Fitting a helical minibinder to a YlxR domain

A protein surface that mixes charged side chains with exposed hydrocarbon poses an awkward chemical problem. Covering the oily parts is favorable, but it can also strip water from nearby charges, which then need new partners. Our target, a YlxR domain-containing protein from Mycoplasmatota, presents such a surface to an 80-residue minibinder. The structures here are computed, so read every effect on binding as a prediction, not a measurement.

Target sequence: MQKTQTNRKCIVTGKILPTEKLVRVNFDKLQNHITLDLKNQLKGRGCYFECNEENWQQITKTKGLNRAFRTNISREIYANIEKELREAQCLKKVE

Starting binder: HHHNHENLSPAEREQHARYRRQLRREEREYERMYRMYERIKRRAKAAGGPSGAAQRMMDELELMMAHVNKEMWWLRLQLQ

Co-folded model of the target and the binder:
């Protein structure tokens, strides 16, 4: 094995995938910040999902980030993350 | 943080120009990898399935393309 590959579970589908194929959301508990982490460089608690429209809609519908981080997350935080995902153009329909 | 309606400083305009150039480079790289991936996939289909070497190359290209996708996503976000 020439490289160590990090795998994580998608919080929507349960599939275990290389982190390159997933989008990370970071929870900085000390600052109470929940932010999109496209570079996988923030040091808080992470959760991961395959970034497509269907998975994001499921996350918002079921409050998937609230469950993943075990904290209440405001509608404003969900809206901001969605805005960033759309600006990044990563929300694609599943093929 | 970045707003379409804000006036950018000279330093911010220069940084945006660097990001746009990097994004175009990443897009060209992605396209090259995609064409290579599709070529390997077509040859494998014609041969009744990929050889071990072809499968390893396809797997490597998938991860490289996924990485480049995340770079492009980040760059697009910075340019908003």
């Amino acid at each position: 094995m020439q490289k160590t590959q990090t795998n994580r579970k998608c919080i929507v589908t349960g599939k275990i995938l290389p982190t390159e194929k997933l989008v990370r959301v970071n929870f900085d508990k000390l600052q109470n910040h929940i932010t999109l982490d496209l570079k996988n460089q923030l040091k808080g608690r992470g959760c991961y999902f395959e970034c497509n429209e269907e998975n994001w809609q499921q996350i918002t519908k079921t409050k998937g980030l609230n469950r993943a981080f075990r904290t209440n997350i405001s509608r404003e935080i969900y809206a901001n993350i969605e805005k960033e995902l759309r600006e990044a153009q990563c929300l694609k329909k599943v093929e | 943080h970045h707003h379409n309606h804000e006036n950018l400083s000279p330093a911010e305009r220069e940084q945006h120009a660097r990001y746009r150039r990097q994004l175009r480079r990443e897009e060209r790289e992605y396209e090259r990898m995609y064409r290579m991936y599709e070529r390997i996939k077509r040859r494998a289909k014609a041969a009744g399935g990929p050889s071990g070497a072809a499968q390893r190359m396809m797997d490597e290209l998938e991860l490289m393309m996924a990485h480049v996708n995340k770079e492009m996503w980040w760059l697009r976000l910075q340019l908003q």

The binder meets the target mainly through its second helix. Binder E62 and E71 form salt bridges with target K21 and K39, respectively, and the contacts run from target P18 at one end to the region spanning target E84 to C90 at the other. Each candidate is made from the best design so far, the incumbent, and compared with it.

The first candidate is K70→L/W74→Q. Binder K70 hydrogen-bonds to target N40 and the backbone of T19 and L22 while touching E20, and binder W74 lies against target L38 and K39. Honestly, the modeled mutant looks like a big step backward. It has no reliable bound arrangement. Leucine cannot make lysine's side-chain hydrogen bonds and glutamine lacks tryptophan's broad ring, so either loss, or both, could be responsible.

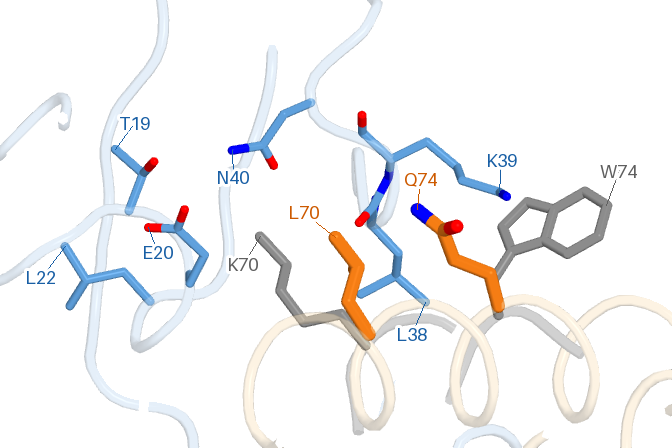
K70→L/W74→Q laid onto the earlier pose near target T19, E20, L22, L38, K39 and N40, with old side chains gray, new ones orange and target residues blue. Dashes in these pictures mark polar contacts in a single prediction; only those that persist from model to model count as bonds in the text.

Next comes H67→R, at a histidine with no consistent partner on the target. With this mutation, the prediction is that the binder may well hold the target more tightly. The arginine rests against target E20 and forms a salt bridge with it, and binder L63 now touches E20 too. Greater reach and a dependable positive charge probably suit this glutamate. The candidate becomes the incumbent.

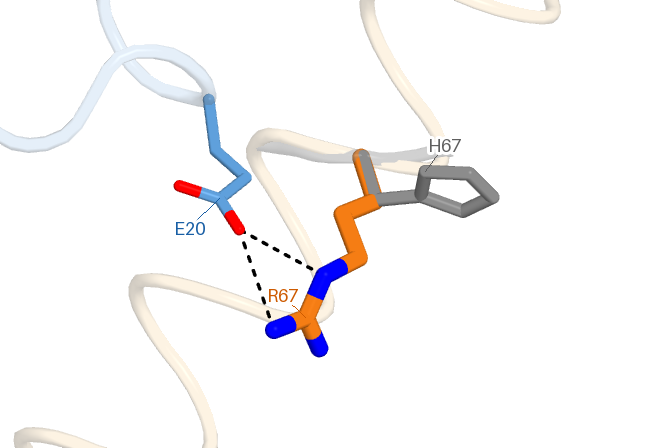
H67→R beside target E20.

R76→E reverses the charge of a binder residue that leans on target A88 and Q89. The binder bearing it is predicted to fall far short of the incumbent, and no convincing complex emerges. Glutamate is shorter than arginine and brings negative charge toward target E87, so lost packing and repulsion are both plausible causes.

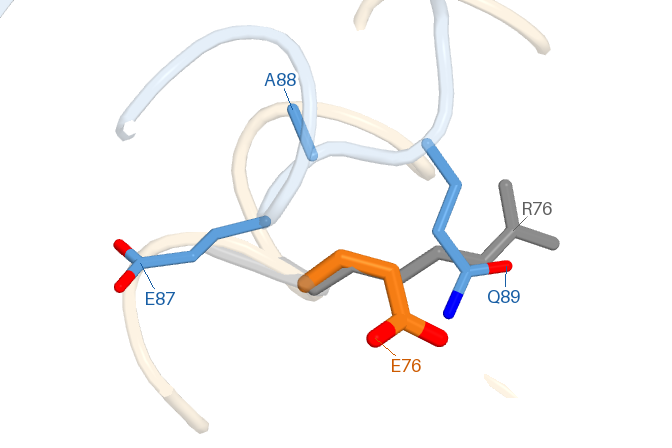
R76→E placed on the earlier pose, with target E87, A88 and Q89.

W74→E replaces the binder ring that covers target L38 and K39. For binding, the computed effect is very harmful, and the binder's placement becomes uncertain. A glutamate could in principle pair with that lysine, but this apparently cannot replace a broad surface against the hydrocarbon parts of the site.

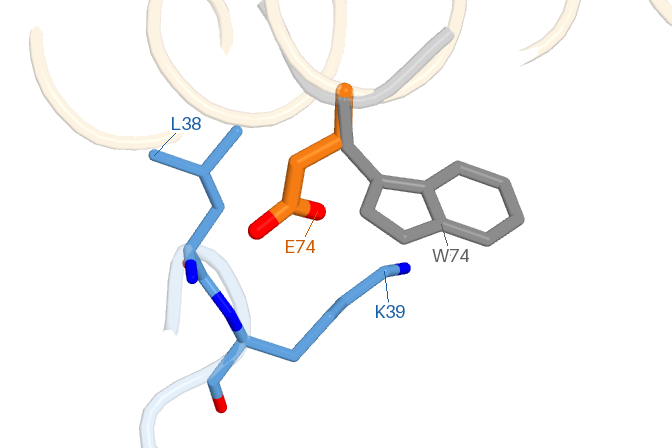
W74→E overlaid on the earlier pose, next to target L38 and K39.

W74→Y changes the same tryptophan over target L38 and K39. Predicted affinity, with the incumbent as reference, is roughly maintained. Tyrosine keeps the contact with target K39 while giving up L38. Taken with the glutamate result, this suggests that an aromatic face along the lysine matters more than the exact ring. The incumbent keeps W74.

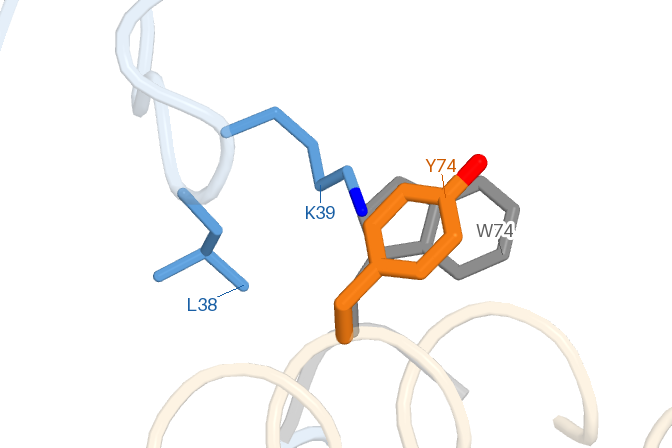
W74→Y with target L38 and K39.

A66→E/Q80→R alters a binder alanine that sits against target E20 and K21, along with the terminal glutamine, which touches target E87. The pair is likely a setback for modeled binding. Binder R80 gains salt bridges to target E84 and E87, but binder E66 retains only target E20. Binder L63 also trades target E20 for K21, and binder K70 loses its hydrogen bond to target N40. Putting two glutamates together may outweigh the new bridges, though neither mutation is tested alone.

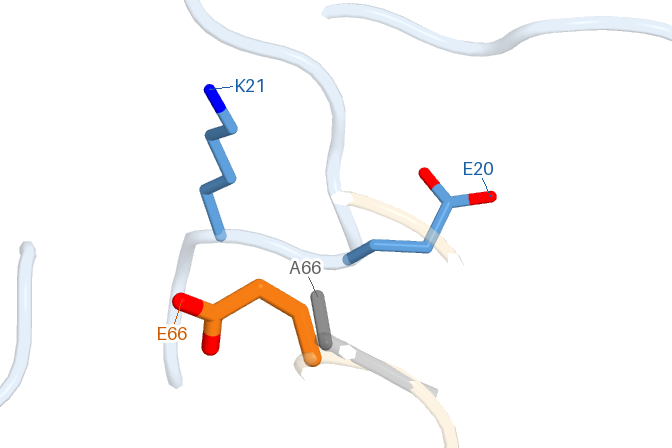
A66→E near target E20 and K21.

Y34→R/L77→I involves both binder helices. Y34, on the first, has no lasting target contact, while L77 nestles against target E84, E87 and A88. This mutant looks like an improvement in the predictions. I77 keeps the same partners, R34 gains none, and binder L63 loses touch with target E20, so the contacts do not explain the gain. Isoleucine's branching might fit better, but the credit cannot be divided. Both mutations pass into the new incumbent.

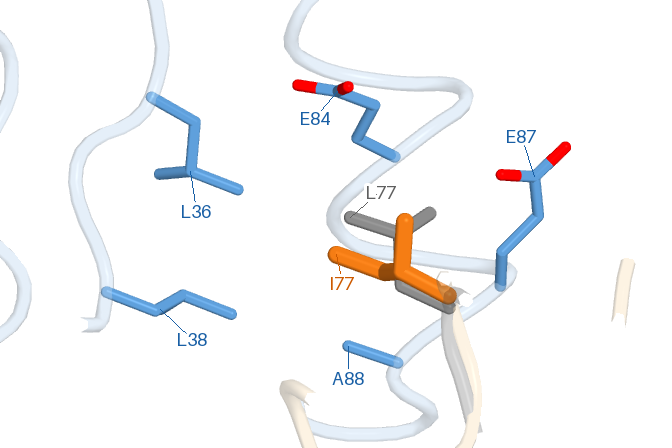
L77→I among target L36, L38, E84, E87 and A88.

Q80→N shortens the binder's terminal side chain, which rests on target E87. With it, the binder is expected to hold the target much as before. Asparagine still reaches E87, and binder L63 regains target E20. Either amide seems adequate here, and Q80 stays.

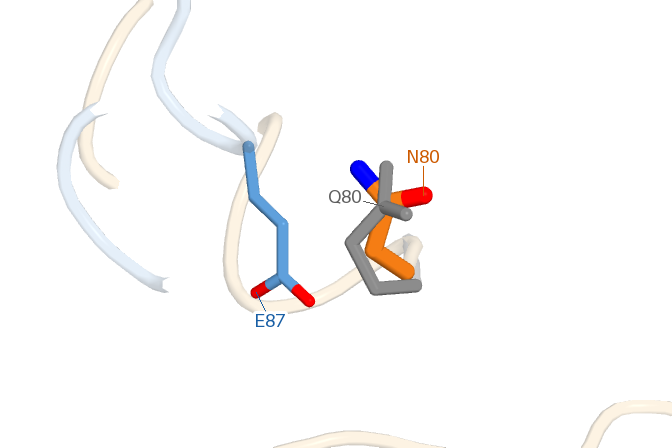
Q80→N alongside target E87.

W73→D changes a binder tryptophan that contacts target V23, L38, A88 and C90. The binder bearing it badly underperforms the incumbent in the modeling, with no trustworthy bound position. Those target residues form a largely nonpolar patch, where a short, charged aspartate would probably cover little and pay heavily for shedding water.

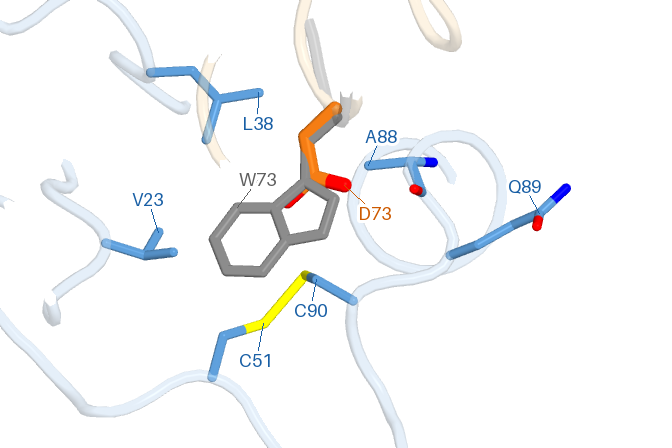
W73→D set on the earlier pose, amid target V23, L38, C51, A88, Q89 and C90.

R67→M swaps out the binder arginine that pairs with target E20. For predicted binding, the mutation is severely damaging. Methionine still touches the glutamate but cannot form a salt bridge. Since histidine also ranks below arginine here, the charge pairing appears to supply something that contact alone does not.

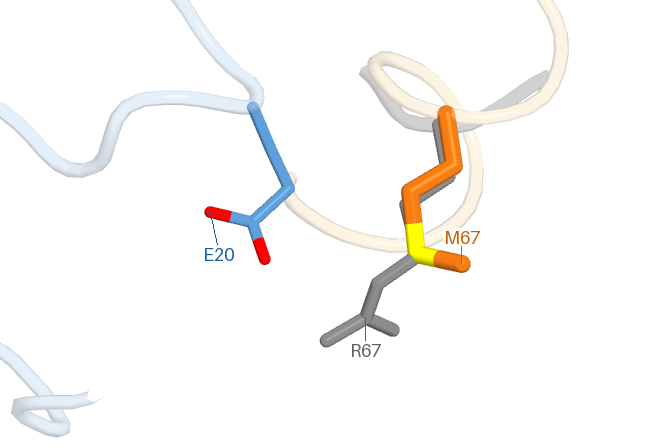
R67→M next to target E20.

I77→Y puts a ring where binder isoleucine meets target E84, E87 and A88. Computed affinity decreases relative to the incumbent. Tyrosine keeps those partners, adds target L38 and hydrogen-bonds to E84. However, binder W73 loses target L38 and A88, and binder R76 loses a hydrogen bond to the A88 backbone. The larger side chain seems to gain its contacts at its neighbors' expense.

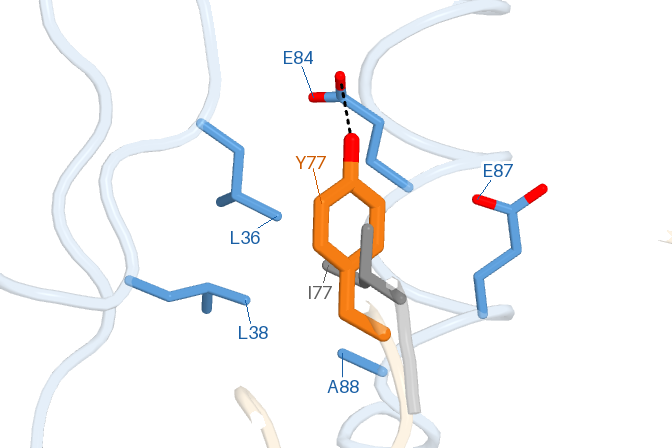
I77→Y with target L36, L38, E84, E87 and A88.

W73→T returns to the binder tryptophan lying over target V23, L38, A88 and C90. It is likely a major setback, going by the prediction, and yields no dependable docked structure. Threonine is uncharged, so aspartate's charge is probably not the whole story. Both residues may be too short and polar for this patch.

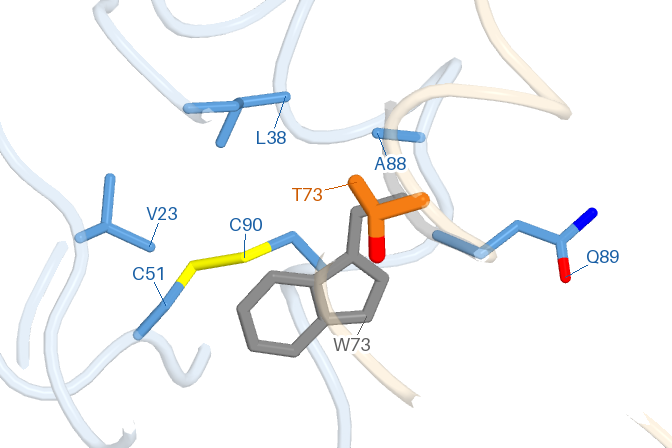
W73→T superimposed on the earlier pose, with target V23, L38, C51, A88, Q89 and C90.

L63→Y replaces the binder leucine that touches target P18. Frankly, the modeled mutant looks like a step backward. Tyrosine leaves P18 for target K3 and E20, hydrogen-bonding to the latter, while binder R67 loses its salt bridge. The ring may be interfering with the arginine's access to that glutamate.

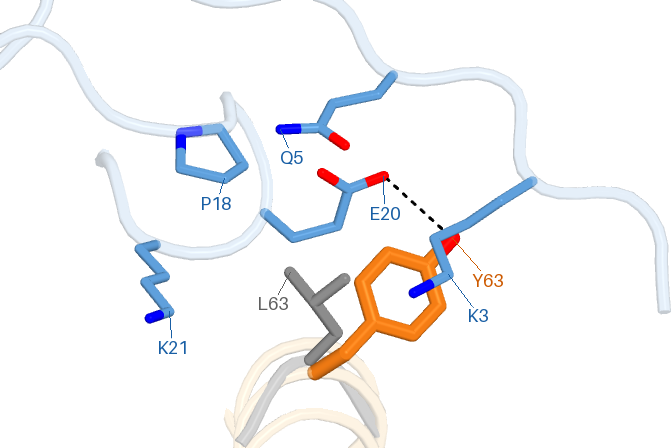
L63→Y near target K3, Q5, P18, E20 and K21.

W73→M exchanges the binder ring on target V23, L38, A88 and C90 for an unbranched chain. With methionine, the modeled binder may well grip the target more firmly. It keeps all of those partners except V23, and binder K70 picks up a contact with target L38. Unlike aspartate or threonine, methionine is long and nonpolar, and its flexibility may let it settle more comfortably than tryptophan. This candidate takes over as incumbent.

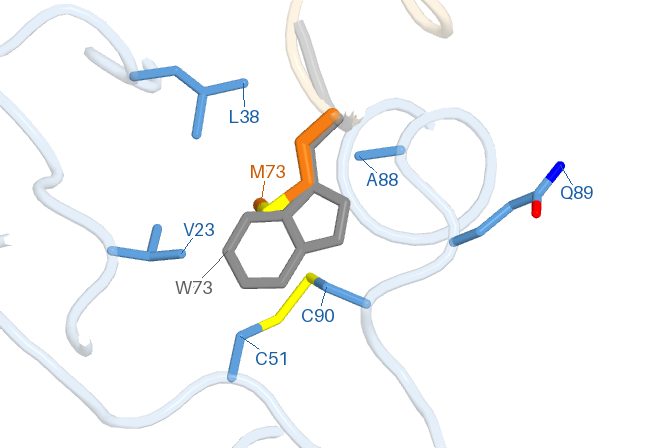
W73→M among target V23, L38, C51, A88, Q89 and C90.

L63→F changes a binder leucine that now contacts both target P18 and E20. The binder bearing it is predicted to trail the incumbent. Like tyrosine, phenylalanine touches target K3 and E20, gives up P18 and costs binder R67 its salt bridge. Because this ring has no hydroxyl, aromatic bulk is the likelier shared problem.

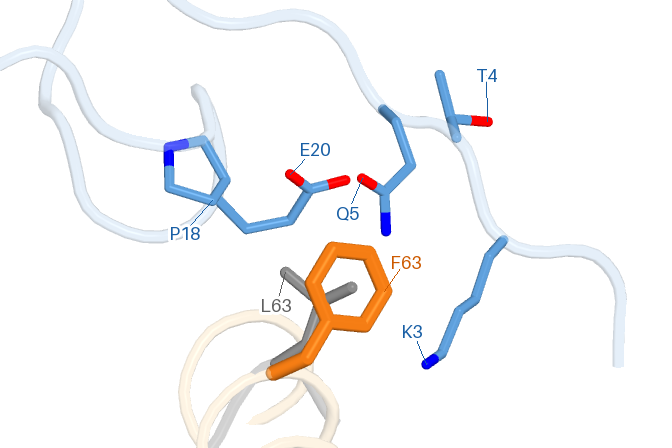
L63→F with target K3, T4, Q5, P18 and E20.

V68→P alters a valine in the binder's second helix that makes no regular contact with the target. For binding, the computed effect is harmful. Proline gains no partner, and neighboring binder R67 loses both its packing and its salt bridge with target E20. Proline lacks the backbone hydrogen that helps hold a helix together, so a local distortion could pull the arginine out of place.

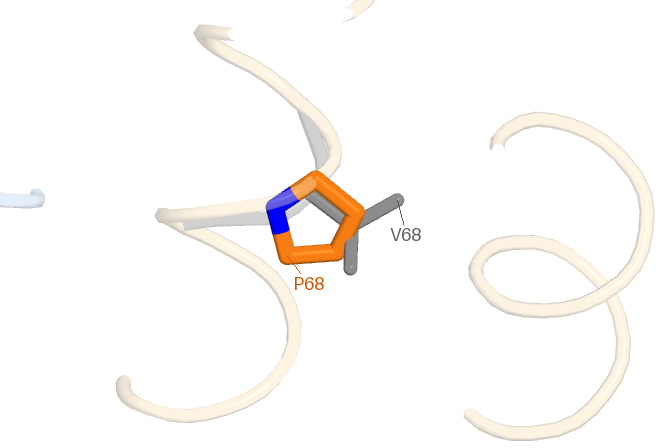
V68→P in the binder, with no target residue close enough to be drawn.

The best design of the series carries Y34→R/H67→R/W73→M/L77→I. It is predicted to bind far better than the start, and its interface is modeled with confidence.

Final binder: HHHNHENLSPAEREQHARYRRQLRREEREYERMRRMYERIKRRAKAAGGPSGAAQRMMDELELMMARVNKEMMWLRIQLQ

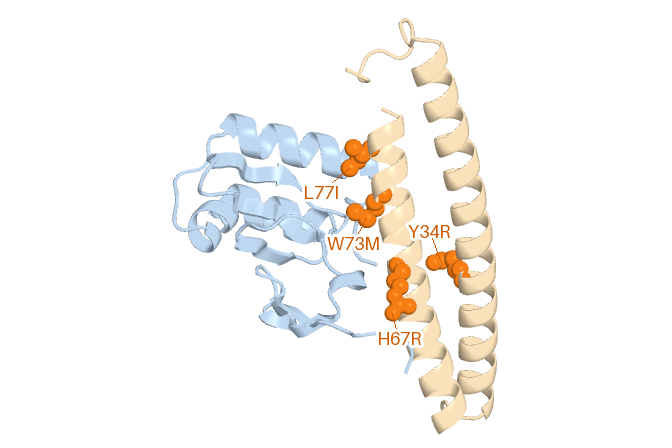
The whole final complex, with the target pale blue, the binder pale orange and side chains that differ from the start as orange spheres.

For this target, the predictions favor a helix that offers charged partners in one region and nonpolar cover in the next. On the polar side, they favor arginine at binder position 67, paired with target E20. The best design also keeps binder E62 and E71 opposite target K21 and K39, and binder K70 bonded to the backbone of target T19 and L22, although no candidate isolates their contributions.

Farther along the binder, position 73 does best with a long nonpolar side chain, methionine ahead of tryptophan, against target L38, A88 and C90. Position 74 suits tryptophan or tyrosine over target K39, and position 76 suits arginine beside target A88 and Q89. Medium aliphatic residues fit at binder 63 and 77, with leucine and isoleucine in the best design.

The predictions argue against short polar residues at binder 73, glutamate at 74 or 76 and possibly 66, aromatic rings at 63, tyrosine at 77, and proline within the binding helix. An extra hydrogen bond or salt bridge is no assurance of better predicted binding, so judge each mutation by what its neighbors lose as well as by what it gains.